# An antibody Fv against a Lysinibacillus phage minor head protein

The target, a phage minor head protein from Lysinibacillus, or possibly one domain of it: MTFDRQQVAKEKLEKAQKANSEGVLMSFSVNTMLDERVRPECAKFEGSKASVEDAIIGVNHPPFYKDCRCFATYSIEGIQKK

The starting Fv, numbered sequentially along each chain: VH: QVQLVQSGAEVKKPGSSVKVSCKASGGTLSNSAISWVRQAPGQGLEWMGWINAILDTANYAQKFQGRVIITADESSNTAYMELNSLKSEDTAVYYCAKIGARPDSSDGRRPTPVIDIWGQGTMVTVSS VL: DIVLTQTPLSLPVSLGDQASISCRSSQSLLYSNGNNRLHWYLQKPGQSPKLLIYKASNRASGVPDRFSGSGSGTDFTLKISRVEAEDLGVYFCSQLSEEYGATFGAGTKLELK

Predicted complex (target, then binder):
Amino acid sequence: MTFDRQQVAKEKLEKAQKANSEGVLMSFSVNTMLDERVRPECAKFEGSKASVEDAIIGVNHPPFYKDCRCFATYSIEGIQKK
Amino acid sequence: QVQLVQSGAEVKKPGSSVKVSCKASGGTLSNSAISWVRQAPGQGLEWMGWINAILDTANYAQKFQGRVIITADESSNTAYMELNSLKSEDTAVYYCAKIGARPDSSDGRRPTPVIDIWGQGTMVTVSS
Amino acid sequence: DIVLTQTPLSLPVSLGDQASISCRSSQSLLYSNGNNRLHWYLQKPGQSPKLLIYKASNRASGVPDRFSGSGSGTDFTLKISRVEAEDLGVYFCSQLSEEYGATFGAGTKLELK
Repeated sequence: MTFDRQQVAKEKLEKAQKANSEGVLMSFSVNTMLDERVRPECAKFEGSKASVEDAIIGVNHPPFYKDCRCFATYSIEGIQKK
Repeated sequence: QVQLVQSGAEVKKPGSSVKVSCKASGGTLSNSAISWVRQAPGQGLEWMGWINAILDTANYAQKFQGRVIITADESSNTAYMELNSLKSEDTAVYYCAKIGARPDSSDGRRPTPVIDIWGQGTMVTVSS
Repeated sequence: DIVLTQTPLSLPVSLGDQASISCRSSQSLLYSNGNNRLHWYLQKPGQSPKLLIYKASNRASGVPDRFSGSGSGTDFTLKISRVEAEDLGVYFCSQLSEEYGATFGAGTKLELK
């Protein structure tokens, strides 16, 4: 069975962005595998945190390259009334 | 330091096509997206579209939808923009520009996408 | 769609003058994380644009501190405290988002009186 890491990341991000647009303010944090195989493209983002409104896969949100093992985790930052 | 080097100037006839290349050196396209922007003589900057190299997906400005094809080849570290059905009003300098992440100056941990590196530009002249 | 309106379109100055350029956005560029996604570029004659200010107020590497950006939401300003000859050229404000792509203002030409 083959699945696409890029497609999985895209779907997760889209869910978080949808929640954000509905007033559940969401951020993402980048997590690397913390081993010797982590490339500089991922390592420089370890522990970075940004709004899902800022997310662009490949730029500041994993995956950063083909076969990237880094992943994002999502957090609720607050609830926006209205 | 990443640099973007574009292919040379071109003179084209109306109705033909042009394909401009944009090669990254001193780094990789893997953590970036490539935008294409043109500038007619004496005019401002006009966004044409962009490609996300990781997702291999392109988005185009509505004005260019159907006439422009933006692609990337990760193995050659090169992006391409092809504009079809050229008209005289397509005479312009065509830039590729890299979208990278910038840290917030206050904390350095909130990298925000911004166009930060531009190619040298490629003059495309369309005349009969 | 986002429209960026710059004023003035032409700004004649003498060297040493203070200069101020305005950019107004048709939609707020203030995101929920407090970031204003408004950027400034300088295009010197015969050159490619170069990033000057990002996120409204952050100077890019190598940009002198005589350049400052300010503003929030829909109204933004770029100021040059003392214009030098190397500051002449066209200034563009810009926004970047996945939803709208990149948008540029029409530009402000800073030129000698």

All structures and binding effects described here were predicted by computation, and none was measured in a laboratory.

## The VH loops near target V59 and Y65

The first trial made two mutations in CDR-H3, VH I99Y and VH T112R. The isoleucine only grazed target V59, and the threonine only grazed target D54. The pair was predicted to weaken binding, so the starting design remained the baseline. The mutant could not be placed reliably on the target, leaving no contacts to interpret. Both replacements were larger, so crowding was one possibility.

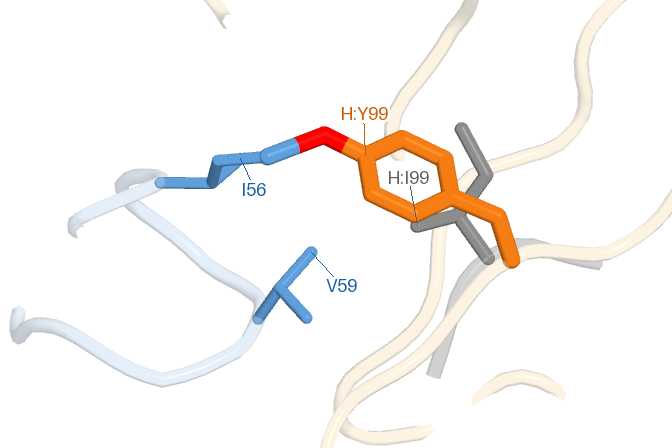
VH I99Y near target I56 and V59, with the old side chain in gray, the new one in orange and target residues in blue. In every panel, a dashed line is a polar contact in that particular model; the text counts only contacts that most of the models share.

The second trial combined VH S30V with VH P113S. The serine rested against target Y65, while the proline lay across target D54, I56, V59 and N60. The calculation disfavored this variant, and the baseline stood. Its position on the target was also uncertain. Proline stiffens a loop and offers a nonpolar ring, and losing those properties may have mattered, although the valine could also have been responsible.

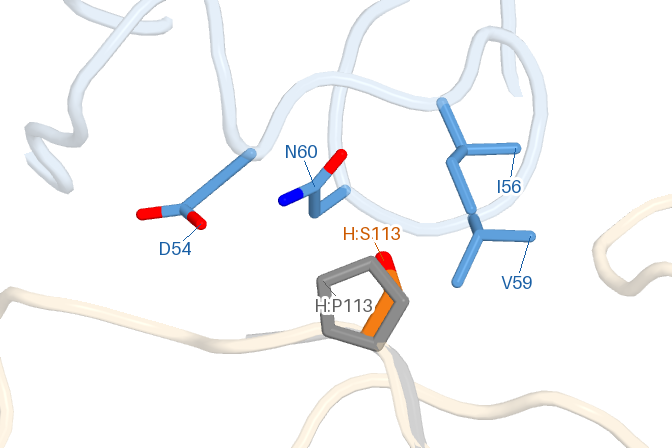
VH P113S beside target D54, I56, V59 and N60.

## Target D54 and the K49 strand

In the third trial, VH G100V came together with VL Y31N. The glycine made marginal contact with target V59, and the tyrosine leaned on target E53. These mutations were predicted to strengthen binding greatly, and both entered the baseline.

VL N31 kept the contact with target E53 and added a hydrogen bond to target D54, as did nearby VL N35. VH V100 still only brushed target V59, but VH I99 now settled against it. Contacts from VH N31 to target E41 and from VL R37 to target D54 were lost. An amide is a good hydrogen-bond donor for an acidic patch, and valine may have steadied CDR-H3, but the credit could not be divided.

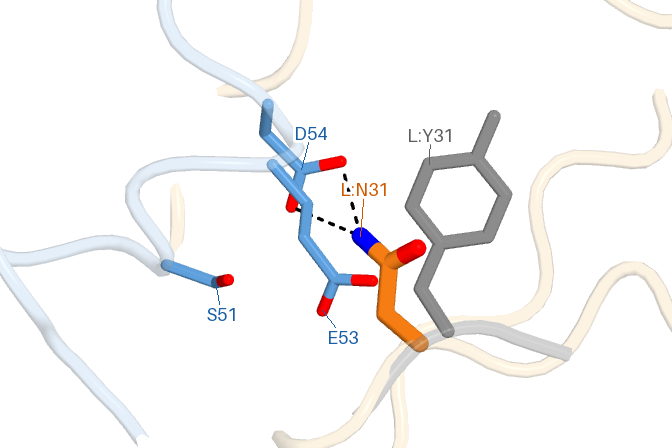
VL Y31N beside target S51, E53 and D54.

Next, the fourth trial introduced VH S32N and VH P111M. The serine lay at the edge of target G58 and V59. The proline sat against target F45 and S48, and its backbone hydrogen-bonded to target N60. The result was expected to be a stronger binder, and it became the baseline.

VH N32 hydrogen-bonded to the backbone of target G58 and F64. VH M111 kept the F45 and N60 interactions and gained a backbone-to-backbone hydrogen bond with target K49, as did VH R109. Framework residue VH E74 reached target K66, while VL N35 lost its bond to target D54. Unlike proline, methionine has a backbone NH, which may have helped the loop pair with the target strand. The longer reach of asparagine may have helped too.

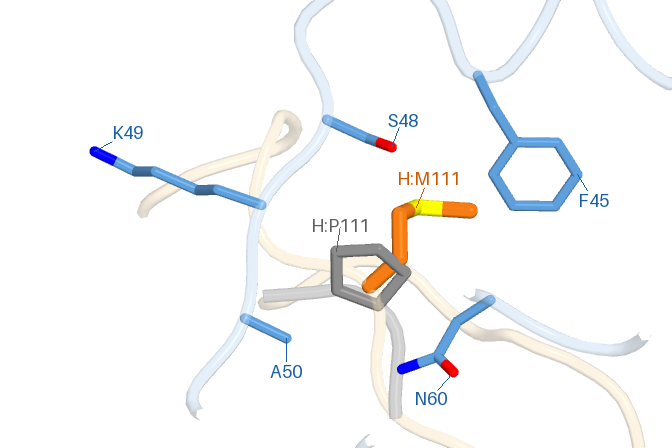
VH P111M among target F45, S48, K49, A50 and N60.

## The target loop from I57 to K66

The fifth trial tested VH T28V and VH A101I. The threonine touched target E41, and the alanine nestled against target F45, V59 and N60. This combination was computed to be highly unfavorable and was dropped.

VH V28 had no lasting contact, and VH I101 kept V59 and N60 but lost F45. CDR-H2 also shifted, with the VH N52 hydrogen bond moving from the backbone of target I57 to that of G58. Isoleucine may have been too bulky for the alanine's space, while valine lacked a hydroxyl to offer target E41.

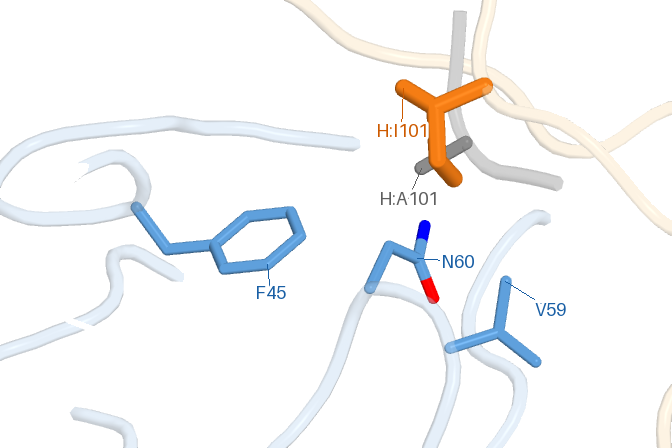
VH A101I beside target F45, V59 and N60.

The sixth trial paired VH I54V with VL N35T. The isoleucine lay against target I57 and Y65, whereas the asparagine no longer had a consistent partner. The change was predicted to be beneficial, and both mutations were carried forward.

VH V54 fitted against target G58, P63 and Y65, and VL T35 just reached target D54. VH L55 picked up target Q6, and VH R110 came to rest on target K49. A slightly smaller hydrophobic side chain may have seated CDR-H2 better, though the valine was never tested alone.

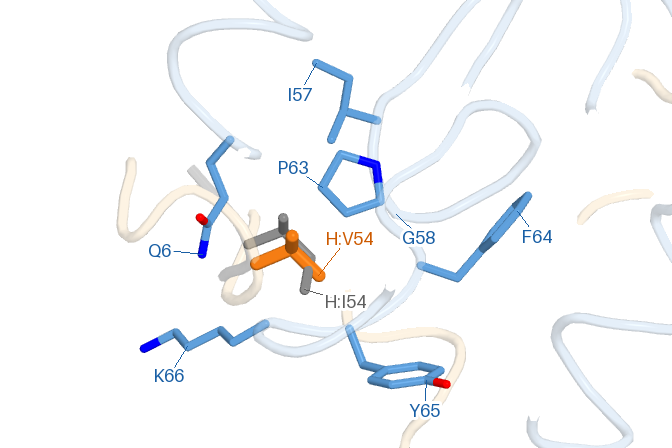
VH I54V with target I57, G58, P63, F64 and Y65 nearby.

## CDR-H3, CDR-L1 and their neighbors

The seventh trial brought in VH M111E and VL S32T. The methionine contacted target F45 and made backbone hydrogen bonds with target K49 and N60. The serine touched target L25 and bonded to target E53 through both backbone and side chain. The calculation strongly disfavored the pair, leaving the baseline unchanged.

VH E111 stayed on F45 and kept the N60 bond but lost the one to K49. VL T32 lost the side-chain bond to target E53, and the salt bridge from VH E74 to target K66 disappeared. Placing a charged carboxylate against a phenylalanine ring was plausibly costly.

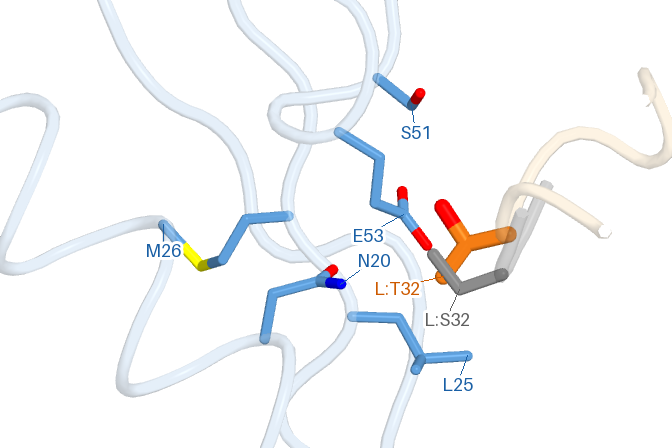
VL S32T near target N20, L25, S51 and E53.

For the eighth trial, the mutations were VH N52S and VH R110Y. The asparagine hydrogen-bonded to the backbone of target I57, and the arginine lay along target K49. This design was expected to be a weaker binder and was set aside.

VH S52 preserved the bond, and VH Y110 touched both K49 and A50 on the target. Farther away, new backbone hydrogen bonds formed, but VH D56 and VH E74 lost their salt bridges to target K66. The local contacts did not explain the result, which may have reflected a shift across the interface.

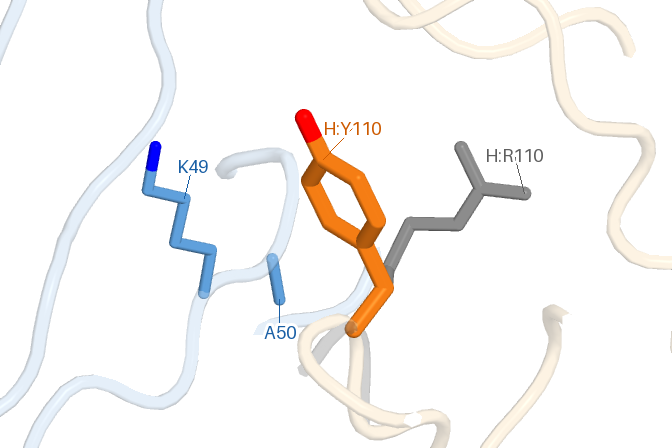
VH R110Y beside target K49 and A50.

The ninth trial joined VH R109K to VL S32T. The arginine bonded to target K49 backbone to backbone, and the serine again started from its contacts with target L25 and E53. The pair was predicted to be neutral, so the baseline was retained.

VH K109 kept the backbone bond, which needs no particular side chain. VL T32 held on to L25 and E53 and also hydrogen-bonded to target N20. Since threonine was tolerated here, VH M111E became the likelier cause of the seventh trial's large predicted loss.

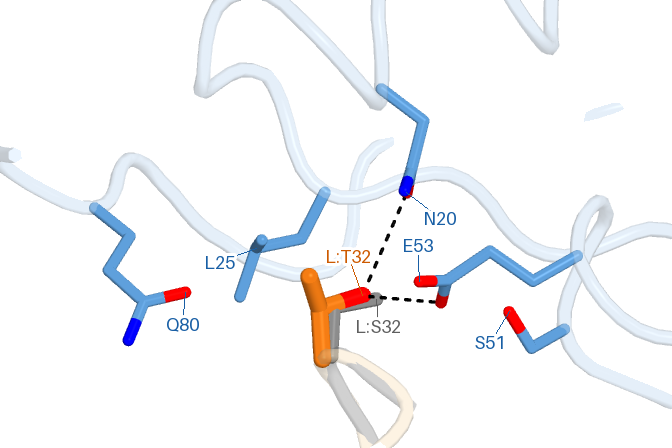
VL S32T with target N20, L25, S51, E53 and Q80.

Both mutations in the tenth trial, VL L30I and VL S32G, fell in CDR-L1. The leucine skimmed target E53, while the serine touched target L25 and bonded to E53. Binding was predicted to stay about the same, and neither was kept. VL I30 remained peripheral, and VL G32 retained only the backbone bond to target E53. The serine's side chain therefore seemed dispensable.

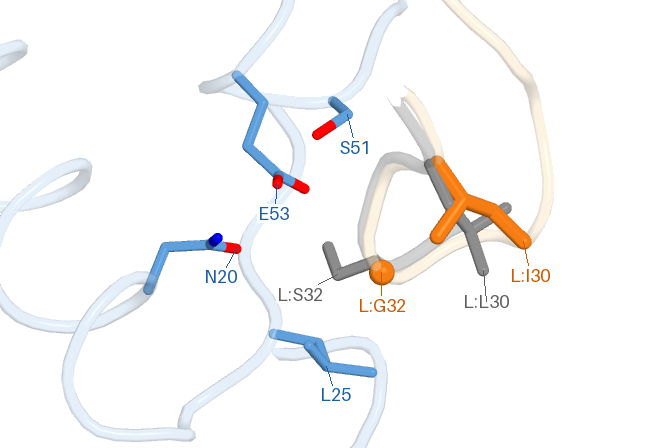
VL S32G and VL L30I near target N20, L25, S51 and E53.

The eleventh trial combined VH A53D with VH R109K. The alanine was on the fringe of target K66, and the arginine had its backbone bond to target K49. The calculation neither favored nor disfavored them, and the baseline stayed. VH D53 formed no salt bridge with K66, and VH K109 again kept its bond. Apparently, an opposite charge nearby offered little without the geometry to pair with it.

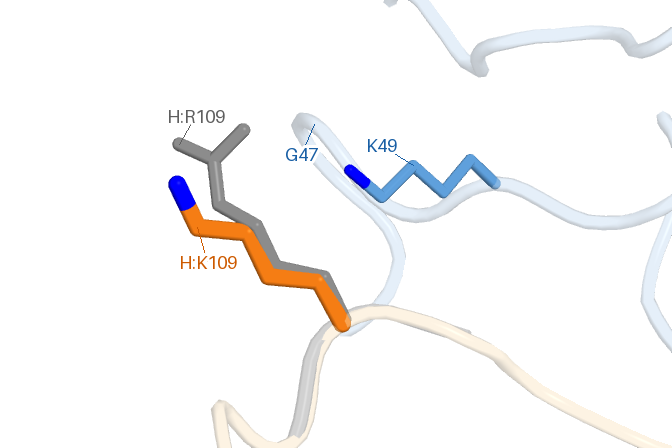
VH R109K beside target G47 and K49.

## Around target Y65, K49 and I56

In the twelfth trial, VH S30A accompanied VH D56Y. The serine had no persistent contact by this point, but the aspartate formed a salt bridge with target K66. The effect was computed to be roughly neutral, and the mutations were not adopted. VH A30 brushed target F64 and Y65, and VH Y56 only skimmed K66. The lost salt bridge seemed to matter little, perhaps because water competes well for exposed charges.

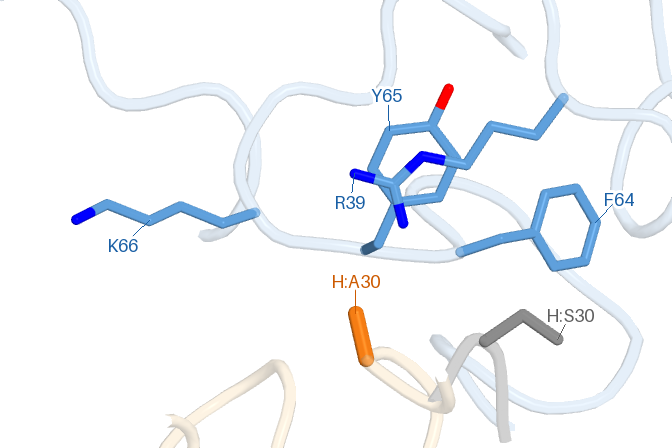
VH S30A near target R39, F64, Y65 and K66, with the old binder superimposed on the new pose.

The thirteenth trial made VH N31R and VH R109Y. The asparagine had no regular partner, and the arginine was backbone-bonded to target K49. Together they were predicted to be deleterious, and the baseline held.

VH R31 found no partner either. VH Y109 kept the bond and leaned on target K49, which gained a salt bridge with VH D107 but lost contact with VH R110. These contacts gave no clear reason for the decline.

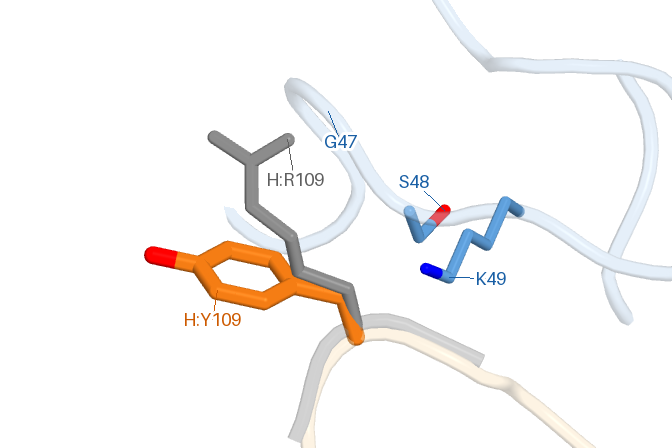
VH R109Y beside target G47, S48 and K49.

The fourteenth trial tried VH V54E with VL N33T. The valine sat against target G58, P63 and Y65, and the asparagine lightly touched target S51. The variant was predicted to weaken binding and was discarded.

VH E54 kept Y65 and formed a salt bridge with target R39, but it left G58 and P63 and approached the like charge of target E41. VH N52 again switched from target I57 to G58, while VL T33 contacted target S51 and E77. Repulsion and poorer nonpolar packing may have outweighed the salt bridge.

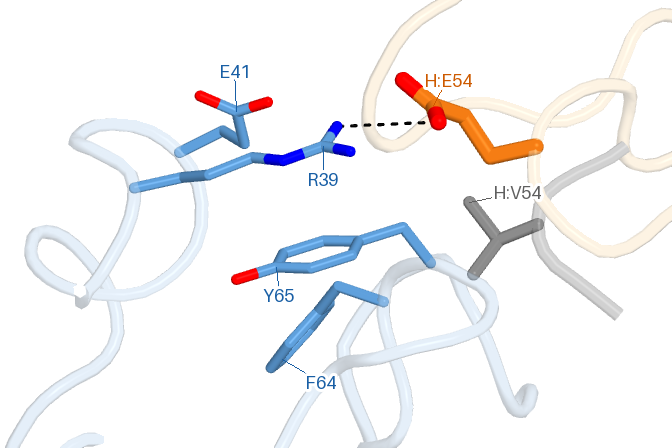
VH V54E near target R39, E41, F64 and Y65, with the old binder superimposed on the new pose.

The fifteenth trial placed two leucines in CDR-H3, through VH R110L and VH P113L. The arginine rested on target K49, and the proline on target D54 and I56. This was expected to be a much weaker binder, and it did not replace the baseline.

VH L110 only grazed target K49 and A50. VH L113 spread over target D54, A55, I56, V59 and N60, with a backbone hydrogen bond to D54. However, VH V54 lost target P63 and Y65, and VH I99 moved from target V59 to I56. The leucine may have gained local contact by displacing other parts of the Fv. As in the second trial, the proline's rigidity may also have been missed.

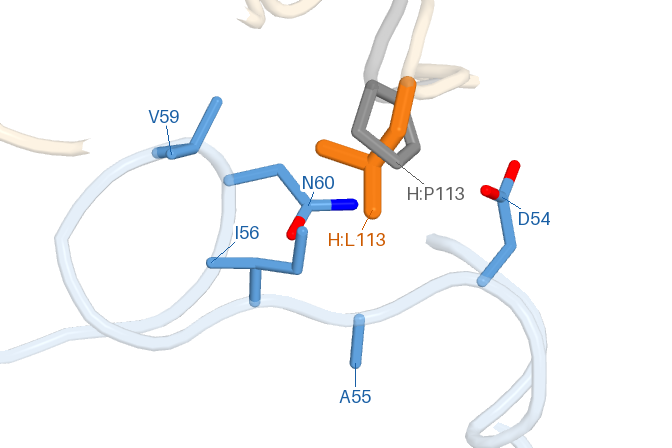
VH P113L among target D54, A55, I56, V59 and N60.

## The interface as a whole

The best design came from the sixth trial and carried VH S32N, I54V, G100V and P111M, along with VL Y31N and N35T. It was modelled with confidence and was expected to be a much stronger binder than the starting Fv.

Its sequence was: VH: QVQLVQSGAEVKKPGSSVKVSCKASGGTLSNNAISWVRQAPGQGLEWMGWINAVLDTANYAQKFQGRVIITADESSNTAYMELNSLKSEDTAVYYCAKIVARPDSSDGRRMTPVIDIWGQGTMVTVSS VL: DIVLTQTPLSLPVSLGDQASISCRSSQSLLNSNGTNRLHWYLQKPGQSPKLLIYKASNRASGVPDRFSGSGSGTDFTLKISRVEAEDLGVYFCSQLSEEYGATFGAGTKLELK

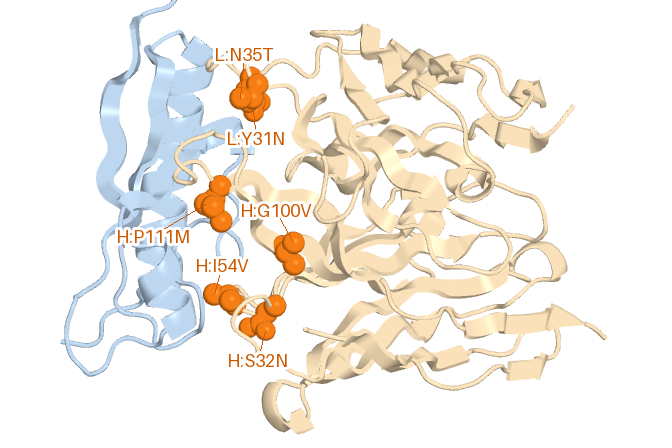
The whole final complex, with the target in pale blue, the binder in pale orange and side chains that differ from the start as orange spheres.

The predictions favored compact nonpolar side chains against the target loop from I56 to Y65: valine at VH 54, alanine at VH 101 and proline at VH 113. VH W50, L55 and I99 added hydrophobic contact, and VH N52 bonded to the backbone of target I57. Target F45 was best served by uncharged methionine at VH 111, whose backbone joined that of VH 109 in pairing with target K49. At the acidic target residues, the favored design offered polar or basic partners: VL N31, S32 and K55 for E53 and D54, and VH T28 for E41. The side chains at VL 32 and VH 56 appeared more forgiving.

Because mutations came in pairs, the cautions remained inferences. The predictions argued against glutamate at VH 54 or 111, extra bulk at VH 99 or 101, and replacing the proline at VH 113. An added contact or salt bridge was no assurance of stronger predicted binding, particularly when the rest of the interface moved with it.